# Side-chain changes in a nanobody designed against a bS18 acetyltransferase

The target is the [ribosomal protein bS18]-alanine N-acetyltransferase of *Desulfobacter* sp.: MSNDNARNYAVRHHSPAKSKDIIGYICYRVFSDKMHILKVAVALEWRGKGIASWLINACLKRTVKIGVGAAFLEVRCSSISAVKLYLKLGFDIVEKRKNYYLNPKEDASVMTRTLKEES

The starting binder is a nanobody of 121 residues: QVQLVETGGGSVQAGDSLTLSCAASERISSDDPIGWYRQVPGKEREPVAALLGGGGGTNYADSVEGRFTISRDNAKNTMYLRMSSLKPEDTAVYYCAAGRGDDDDIIDLYWGQGTQVTVSS

Structure prediction before any mutation:
């Protein structure tokens, strides 16, 4: 049975004259040298500014250091912007899972990226 | 902790080129993301260019594609934005940004104070 093994990686905003706020995070798990991305969230006022790309790429680099060789995730097939983001980050669509999501009911695209290509 | 200082801004005419520099007070790893943003008064700060680090590639805003180039010089701990074929629409305050990951589960996003670029027609 799985217990609380979810992990988080976050982006904290710093500016010379401003507050320090968490503006985005990624929630994930690691099993058998694979990473399962569970959620990526960016604060509304920070969306469209490339924060998700920064966060995901940085998280992947950190997990390679602990032996992760692949990452995978599910997205709603209709989430065009999310799919484009992950494609740009080197993920590929490898599977479709029928009726994976509810409220509303929708298929998921399963996307993966191999991380262990370096010696 | 990390301080970023932009230089190279100024007033130029349409069609001119400028190169902005951003010096970091501490080492920024080639695996860490860097970027340039700009802000016109009354509008939200928008991304211009990013270098994601660690082989993650570059991203450019559609409005600057083919005209601007982001790069970094790790020996000088400095990043650059080379801007060519400048247009009046490029007039803005330009901010450099850098991420810095450490052993914690946080990447810290740092900003410079900005440098003004003004392009006259």
């Amino acid at each position: 049975m799985s217990n609380d093994n979810a992990r988080n990686y976050a982006v904290r905003h710093h500016s010379p004259a401003k507050s320090k706020d968490i503006i985005g995070y990624i929630c994930y798990r690691v099993f058998s040298d694979k990473m399962h991305i569970l959620k990526v969230a960016v604060a509304l006022e920070w969306r469209g500014k490339g924060i998700a790309s920064w966060l995901i790429n940085a998280c992947l680099k950190r997990t390679v250091k602990i032996g992760v060789g692949a990452a995978f995730l599910e997205v709603r097939c209709s989430s065009i912007s999310a799919v484009k983001l992950y494609l740009k980050l080197g993920f590929d669509i490898v599977e479709k899972r029928k009726n994976y999501y509810l409220n509303p009911k929708e298929d998921a695209s399963v996307m993966t990226r191999t991380l262990k290509e370096e010696s | 902790q990390v301080q970023l200082v932009e230089t190279g801004g100024g007033s130029v005419q349409a069609g001119d080129s400028l190169t902005l520099s951003c010096a970091a007070s501490e080492r920024i790893s080639s695996d860490d993301p860097i970027g340039w943003y700009r802000q016109v008064p009354g509008k939200e700060r928008e991304p211009v260019a990013a270098l994601l680090g660690g082989g993650g590639g570059t991203n450019y805003a559609d409005s600057v594609e083919g005209r601007f180039t982001i790069s970094r010089d790790n020996a000088k701990n400095t990043m650059y934005l080379r801007m060519s074929s400048l247009k009046p629409e490029d007039t803005a305050v330009y901010y450099c940004a850098a991420g810095r990951g450490d052993d914690d589960d946080i990447i810290d996003l740092y900003w410079g104070q900005g440098t003004q670029v003004t392009v006259s027609s």

The site has two adjoining parts. A target strand running from Y9 to H14 pairs with the binder's CDR3 through backbone hydrogen bonds. Beside it, a target helix presents the aromatic W54 and small A58, followed by the basic K61, R62 and K65. The binder's framework also reaches target K49, in a loop.

All structures and effects on binding described here come from computation rather than experiment. Each mutant is built on, and compared with, the best design so far, called the current lead. Numbering is sequential along each chain and follows no antibody scheme.

## 1. P33L and D108G

With P33L and D108G, predicted binding moves downward. In the starting binder, P33 rests against target W54, while D108 forms a salt bridge with target R12 and a hydrogen bond with H14. Glycine can supply neither bond, but the mutant has no reliable modelled pose and the two effects cannot be separated.

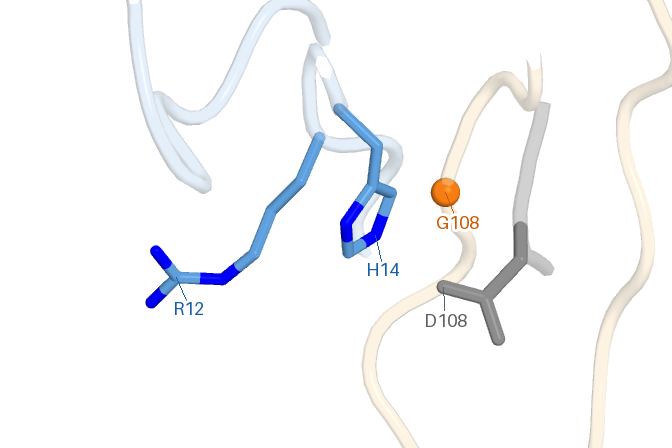
D108G beside target R12 and H14, with the old side chain gray, the new one orange and target residues blue. Throughout, dashed lines are the polar contacts of just the one model drawn; the text follows the consensus of the predictions, so the two can differ.

## 2. I107V and D108H

When I107V and D108H are combined, computed binding suffers. Binder I107 originally lies against target Y9 and V11. Valine shortens this hydrophobic side chain, and histidine removes the negative charge facing target R12. Either could matter, although the new contacts are too uncertain to describe.

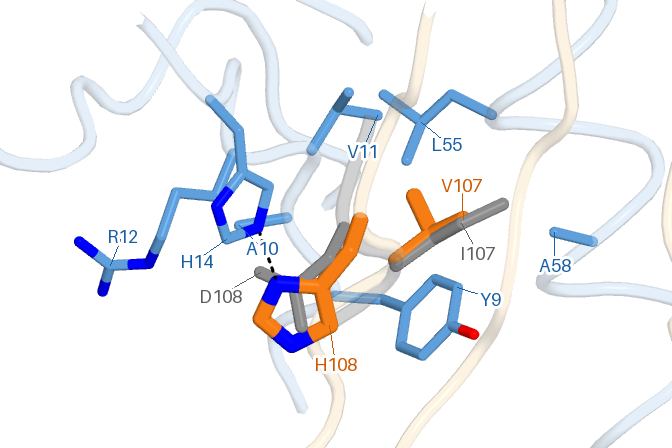
I107V and D108H along the target strand from Y9 to H14.

## 3. A98K and G101R

Predicted affinity declines from the current lead with A98K and G101R. Binder A98 and G101 only graze target W54 and Y9, respectively. Long cationic side chains may be hard to accommodate near an already basic surface, but no dependable pose is available to support this.

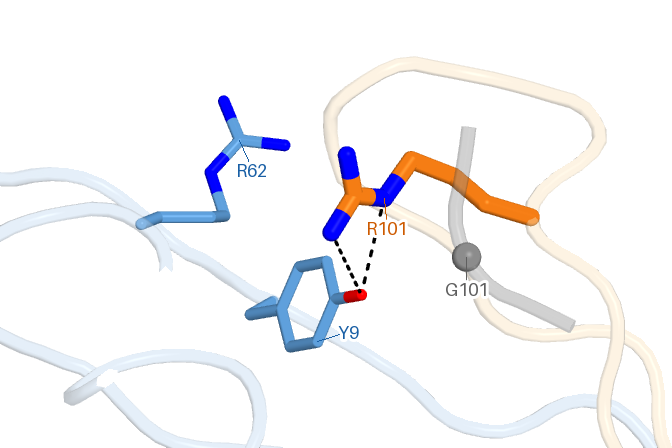
G101R near target Y9 and R62.

## 4. P33S and G99L

The mutant carrying P33S and G99L is predicted to bind more strongly than the starting design and becomes the current lead. Serine preserves the contact with target W54, and leucine packs against that ring where glycine scarcely reached it. Binder A50 also meets the ring, although L109 leaves it and L52 loses a backbone hydrogen bond to target N57. Better burial of the tryptophan is a plausible cause, but neither change is tested alone.

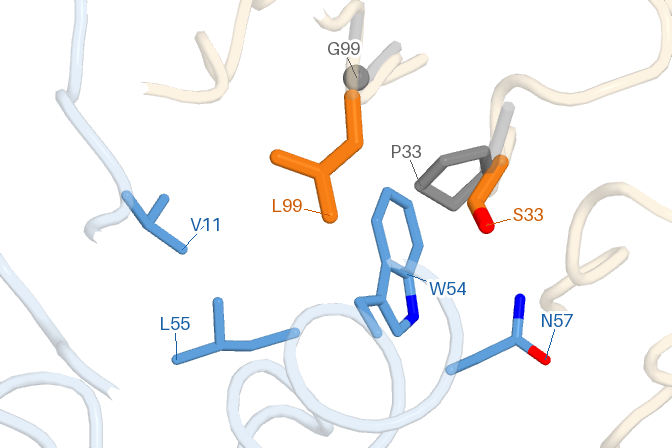
P33S and G99L around target W54, L55 and N57.

## 5. G101F and I106Y

G101F and I106Y shift modelled binding upward, and both are carried forward. Where glycine offered almost no contact, phenylalanine settles among target Y9, A58, C59 and R62, spanning strand and helix. Tyrosine keeps the isoleucine's contact with target R12 and adds A10. The added aromatic packing appears to outweigh the loss of a backbone hydrogen bond from binder D104 to target R62.

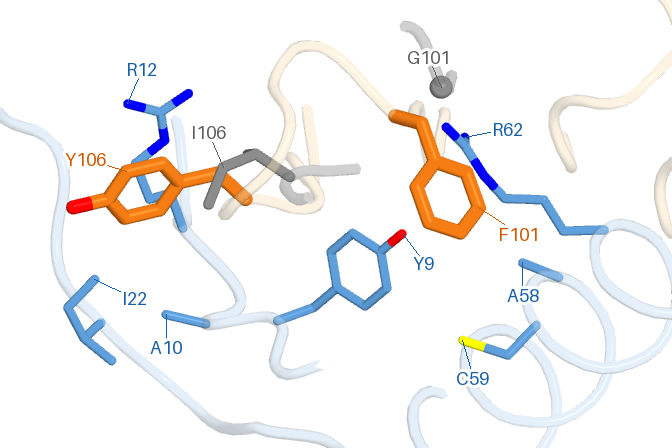
G101F and I106Y with target Y9, A10, R12, A58, C59 and R62.

## 6. F101R

With F101R, predicted binding suffers severely. Arginine gives up the ring's contacts with target Y9, A58 and C59, retaining only R62, where it brings two positive charges together. Lost packing and repulsion probably both contribute.

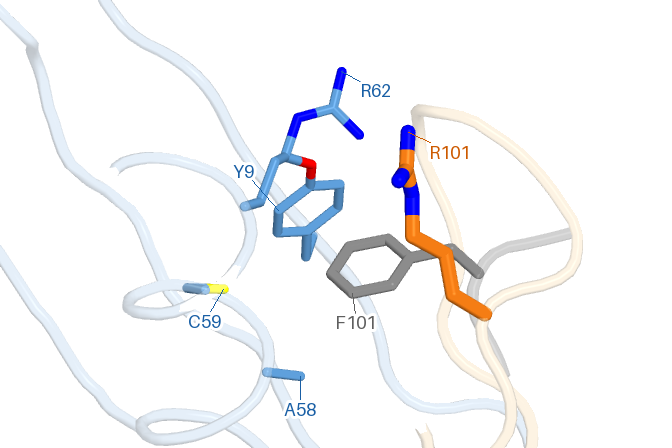
F101R among target Y9, A58, C59 and R62.

## 7. S33G

Computed affinity falls below that of the current lead with S33G. Serine lies against target W54, whereas glycine hardly reaches it. Binder L52 also leaves the ring as L109 returns to it. Even a small side chain at position 33 seems to help enclose the tryptophan.

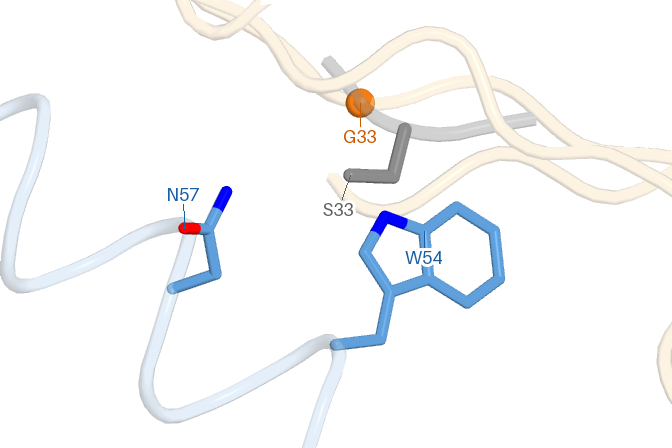
S33G beside target W54 and N57.

## 8. L52D and I107L

The mutant with L52D and I107L is expected to be a weaker binder than the current lead. Aspartate largely withdraws from target W54 and N57, which binder L52 covered. Leucine at 107 keeps the packing against target Y9 and L55, along with the strand pairing. The contacts therefore point toward L52D, without isolating it.

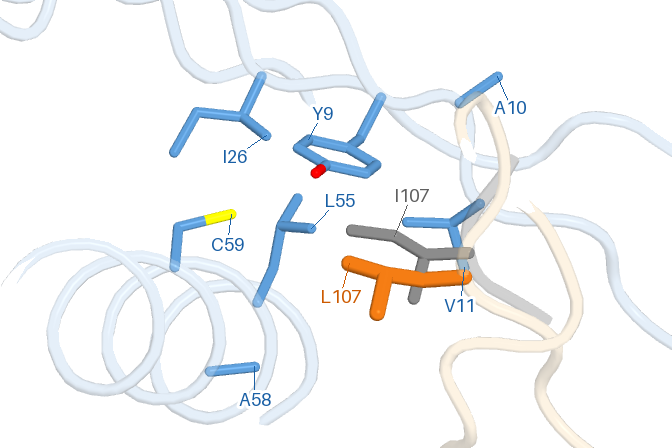
I107L among target Y9, A10, V11 and L55.

## 9. G53P and D108I

G53P and D108I send predicted binding sharply downward. Binder position 53 trades a backbone hydrogen bond to target N57 for packing against A58 and K61. Isoleucine at 108 still touches target H14 but loses the hydrogen bond to it and the salt bridge to R12. The new packing apparently compensates poorly for these polar interactions.

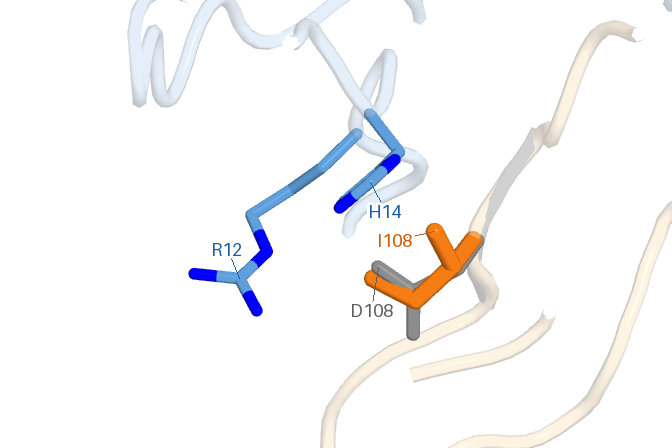
D108I facing target R12 and H14.

## 10. L52F

With L52F, computed binding improves, and this mutant becomes the current lead. Phenylalanine retains the leucine's contacts with target W54 and N57 and extends along the helix to A58 and K61. Binder S33 gains a hydrogen bond to target W54, and the backbone of binder G56 gains one to target K61, while framework Y37 and P47 cease packing against target K49. The broader side chain seems better matched to this helical face.

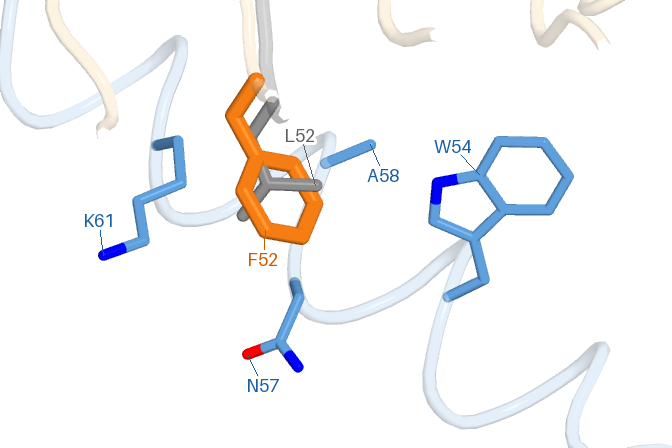
L52F against target W54, N57, A58 and K61, with the old binder laid onto the new pose.

## 11. D108N

Predicted affinity drops far below the current lead with D108N. Asparagine resembles aspartate in shape and hydrogen-bonds to target R12 and H14, but it cannot form the salt bridge. The bond between binder S33 and target W54 also disappears. This single change suggests that the charge itself matters, consistent with the earlier mutants carrying glycine, histidine or isoleucine here.

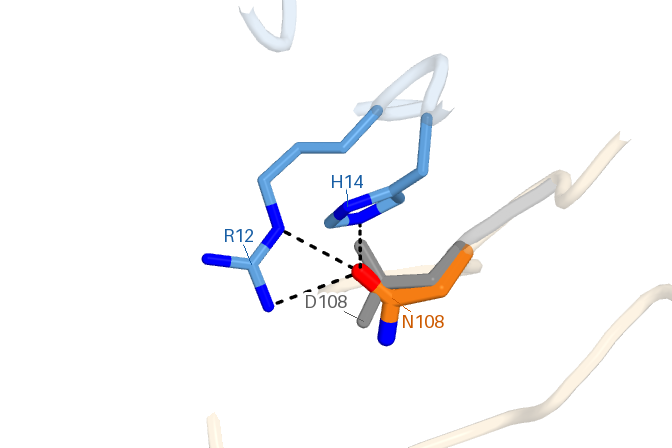
D108N beside target R12 and H14.

## 12. A97K

The A97K mutant is modelled as a weaker binder than the current lead. Lysine contacts target W54 just as alanine does, but the surroundings shift. Binder E44 loses its salt bridge to target K49, which now lies near the like charge of binder R45. Binder Y37 also leaves the tryptophan, so the cost may be largely indirect.

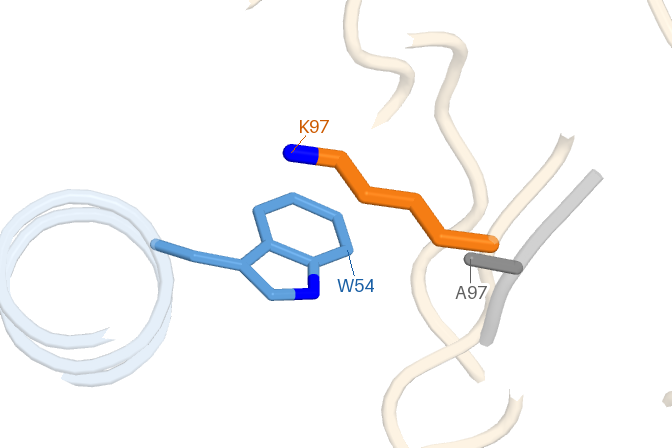
A97K against target W54.

## 13. A98P

For A98P, the direction of predicted binding is steeply downward. Alanine only brushes target W54, so lost contact explains little, and the mutant cannot be placed with confidence. Proline restricts the backbone and removes an amide hydrogen, which may distort the base of CDR3.

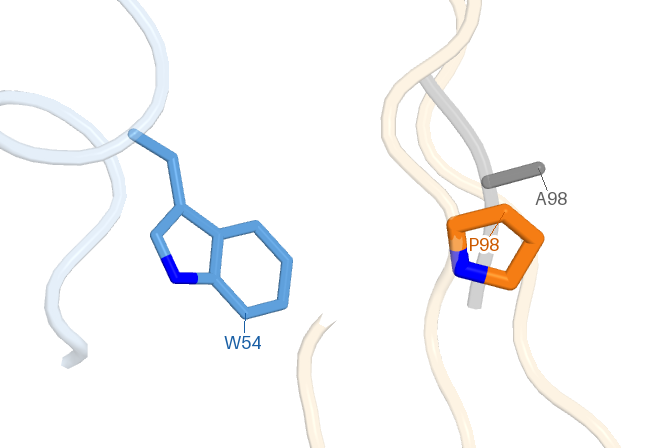
A98P near target W54.

## 14. F52Q and L99S

When F52Q accompanies L99S, computed binding suffers greatly. Glutamine keeps only target K61 from the helical patch that phenylalanine covered. Serine hydrogen-bonds to target W54 but no longer reaches L55, and the framework salt bridge to target K49 is lost. Polar side chains seem poor substitutes for this hydrophobic pair, though their separate costs are unknown.

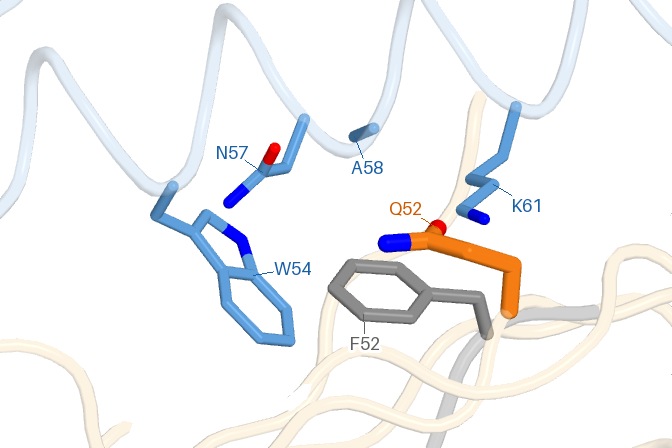
F52Q with target W54, N57, A58 and K61.

## 15. L99T and D103G

Expected affinity shows a large decline with L99T and D103G. Threonine stays against target W54 but loses L55, and binder F52 slips from target A58 and K61. Position 103 makes only marginal contact in either form. A second loss of contact with target L55 argues for leucine's reach, although glycine could also loosen the loop.

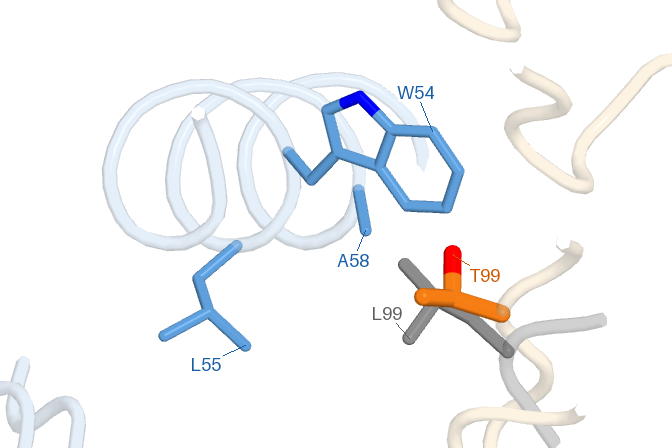
L99T beside target W54, L55 and A58.

## 16. L109S

The L109S mutant is predicted to be a much weaker binder than the current lead. Its backbone still pairs with target R12 and H14, but packing against H13 and W54 vanishes. Binder S33 also leaves the tryptophan, and binder D31 loses its salt bridge to target K65. Strand pairing alone appears insufficient without a hydrophobic side chain here.

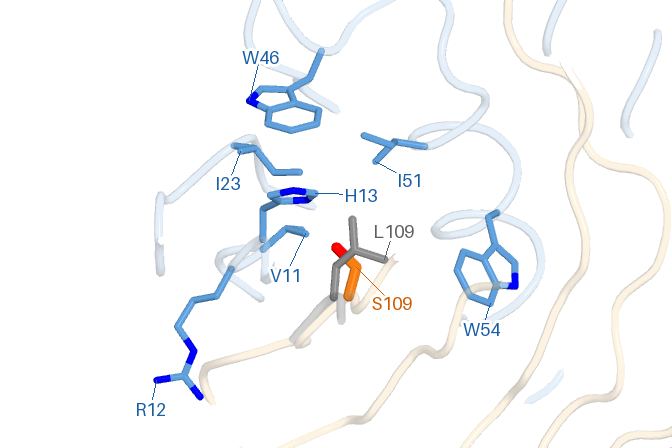
L109S among target R12, H13, W46, I51 and W54.

## 17. D31T

D31T leaves predicted binding about level, and the current lead is retained. A salt bridge to target K65 gives way to a backbone hydrogen bond with R62. Either the two interactions roughly balance or this position contributes little.

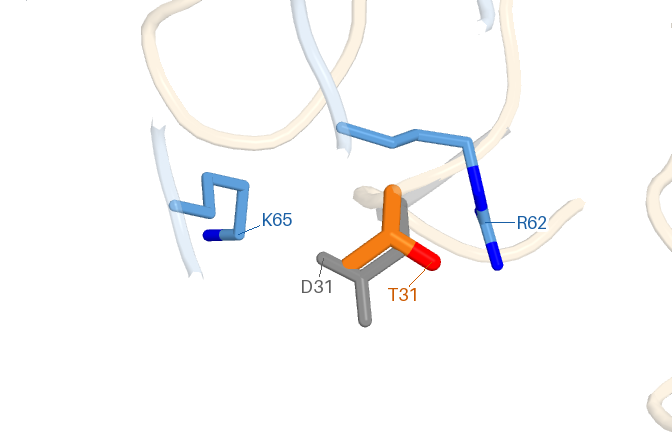
D31T near target R62 and K65.

## 18. G54I and A98N

With G54I and A98N, modelled binding suffers heavily. Binder G54 only skims target K65, and isoleucine finds no stable partner. Asparagine, like alanine, scarcely meets target W54. Binder S33 loses its hydrogen bond to that ring and L109 leaves target H13, but the direct contacts do not explain so large an effect. Altered loop geometry is one possibility.

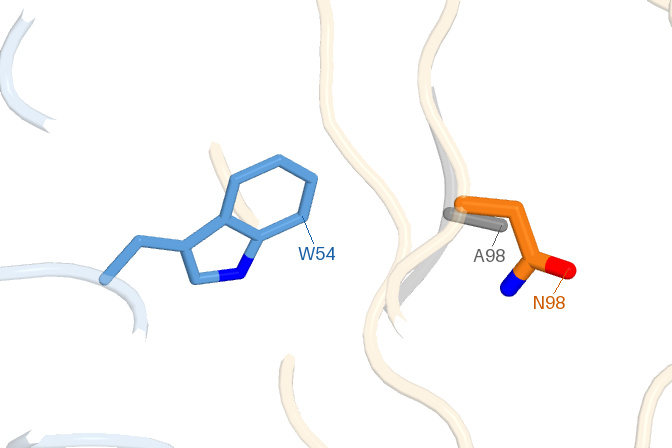
A98N beside target W54.

## 19. D105T and Y110N

Computed affinity declines from the current lead with D105T and Y110N. Threonine preserves the backbone pairing with target A10, whereas asparagine loses most of the tyrosine's contact with target H14. Lost aromatic packing is the more visible explanation, though the changes are not separated.

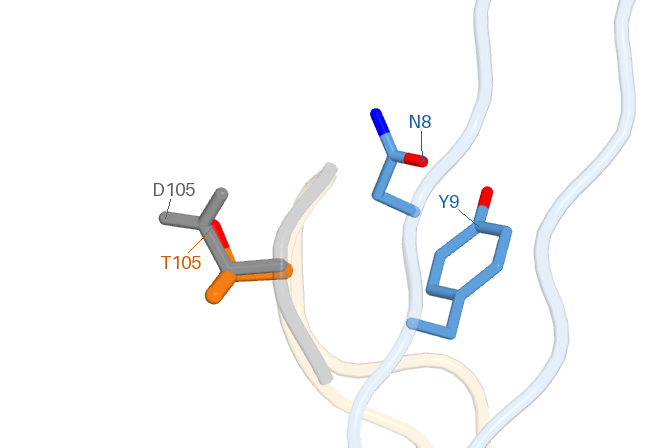
D105T near target N8 and Y9.

## The final design and what the target favors

The best design overall is mutant 10, which carries P33S, L52F, G99L, G101F and I106Y and is predicted to bind far better than the start, with a confidently modelled interface.

Its sequence is: QVQLVETGGGSVQAGDSLTLSCAASERISSDDSIGWYRQVPGKEREPVAALFGGGGGTNYADSVEGRFTISRDNAKNTMYLRMSSLKPEDTAVYYCAALRFDDDDYIDLYWGQGTQVTVSS

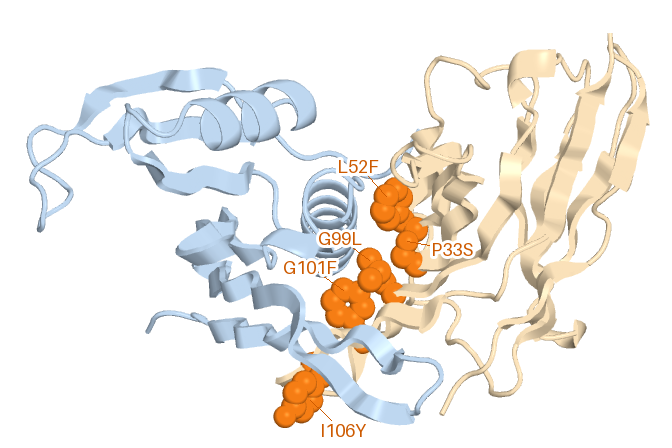
The final complex, with the target pale blue, the binder pale orange and side chains that differ from the start as orange spheres.

On the helix, the predictions favor hydrophobic enclosure of target W54. Binder F52 covers the helical face, L99 reaches target L55, and L109 links the tryptophan to target H13, while S33 supplies a hydrogen bond. At binder position 101, an aromatic ring suits the space between target Y9 and the helix.

Along the strand, they favor an intact CDR3 backbone pairing through binder positions 105, 107 and 109, with a negatively charged aspartate at 108 facing target R12 and H14. Binder Y106, I107 and Y110 add packing, although the evidence for each comes from paired changes. The salt bridge from binder D31 appears replaceable.

The predictions disfavor positive charge at binder positions 97 and 101, loss of the charge at 108, glycine at 33, and polar replacements at 52, 99 or 109. Binder A98 is best left as alanine despite its minimal contact, since every mutant that alters it is predicted to bind less well.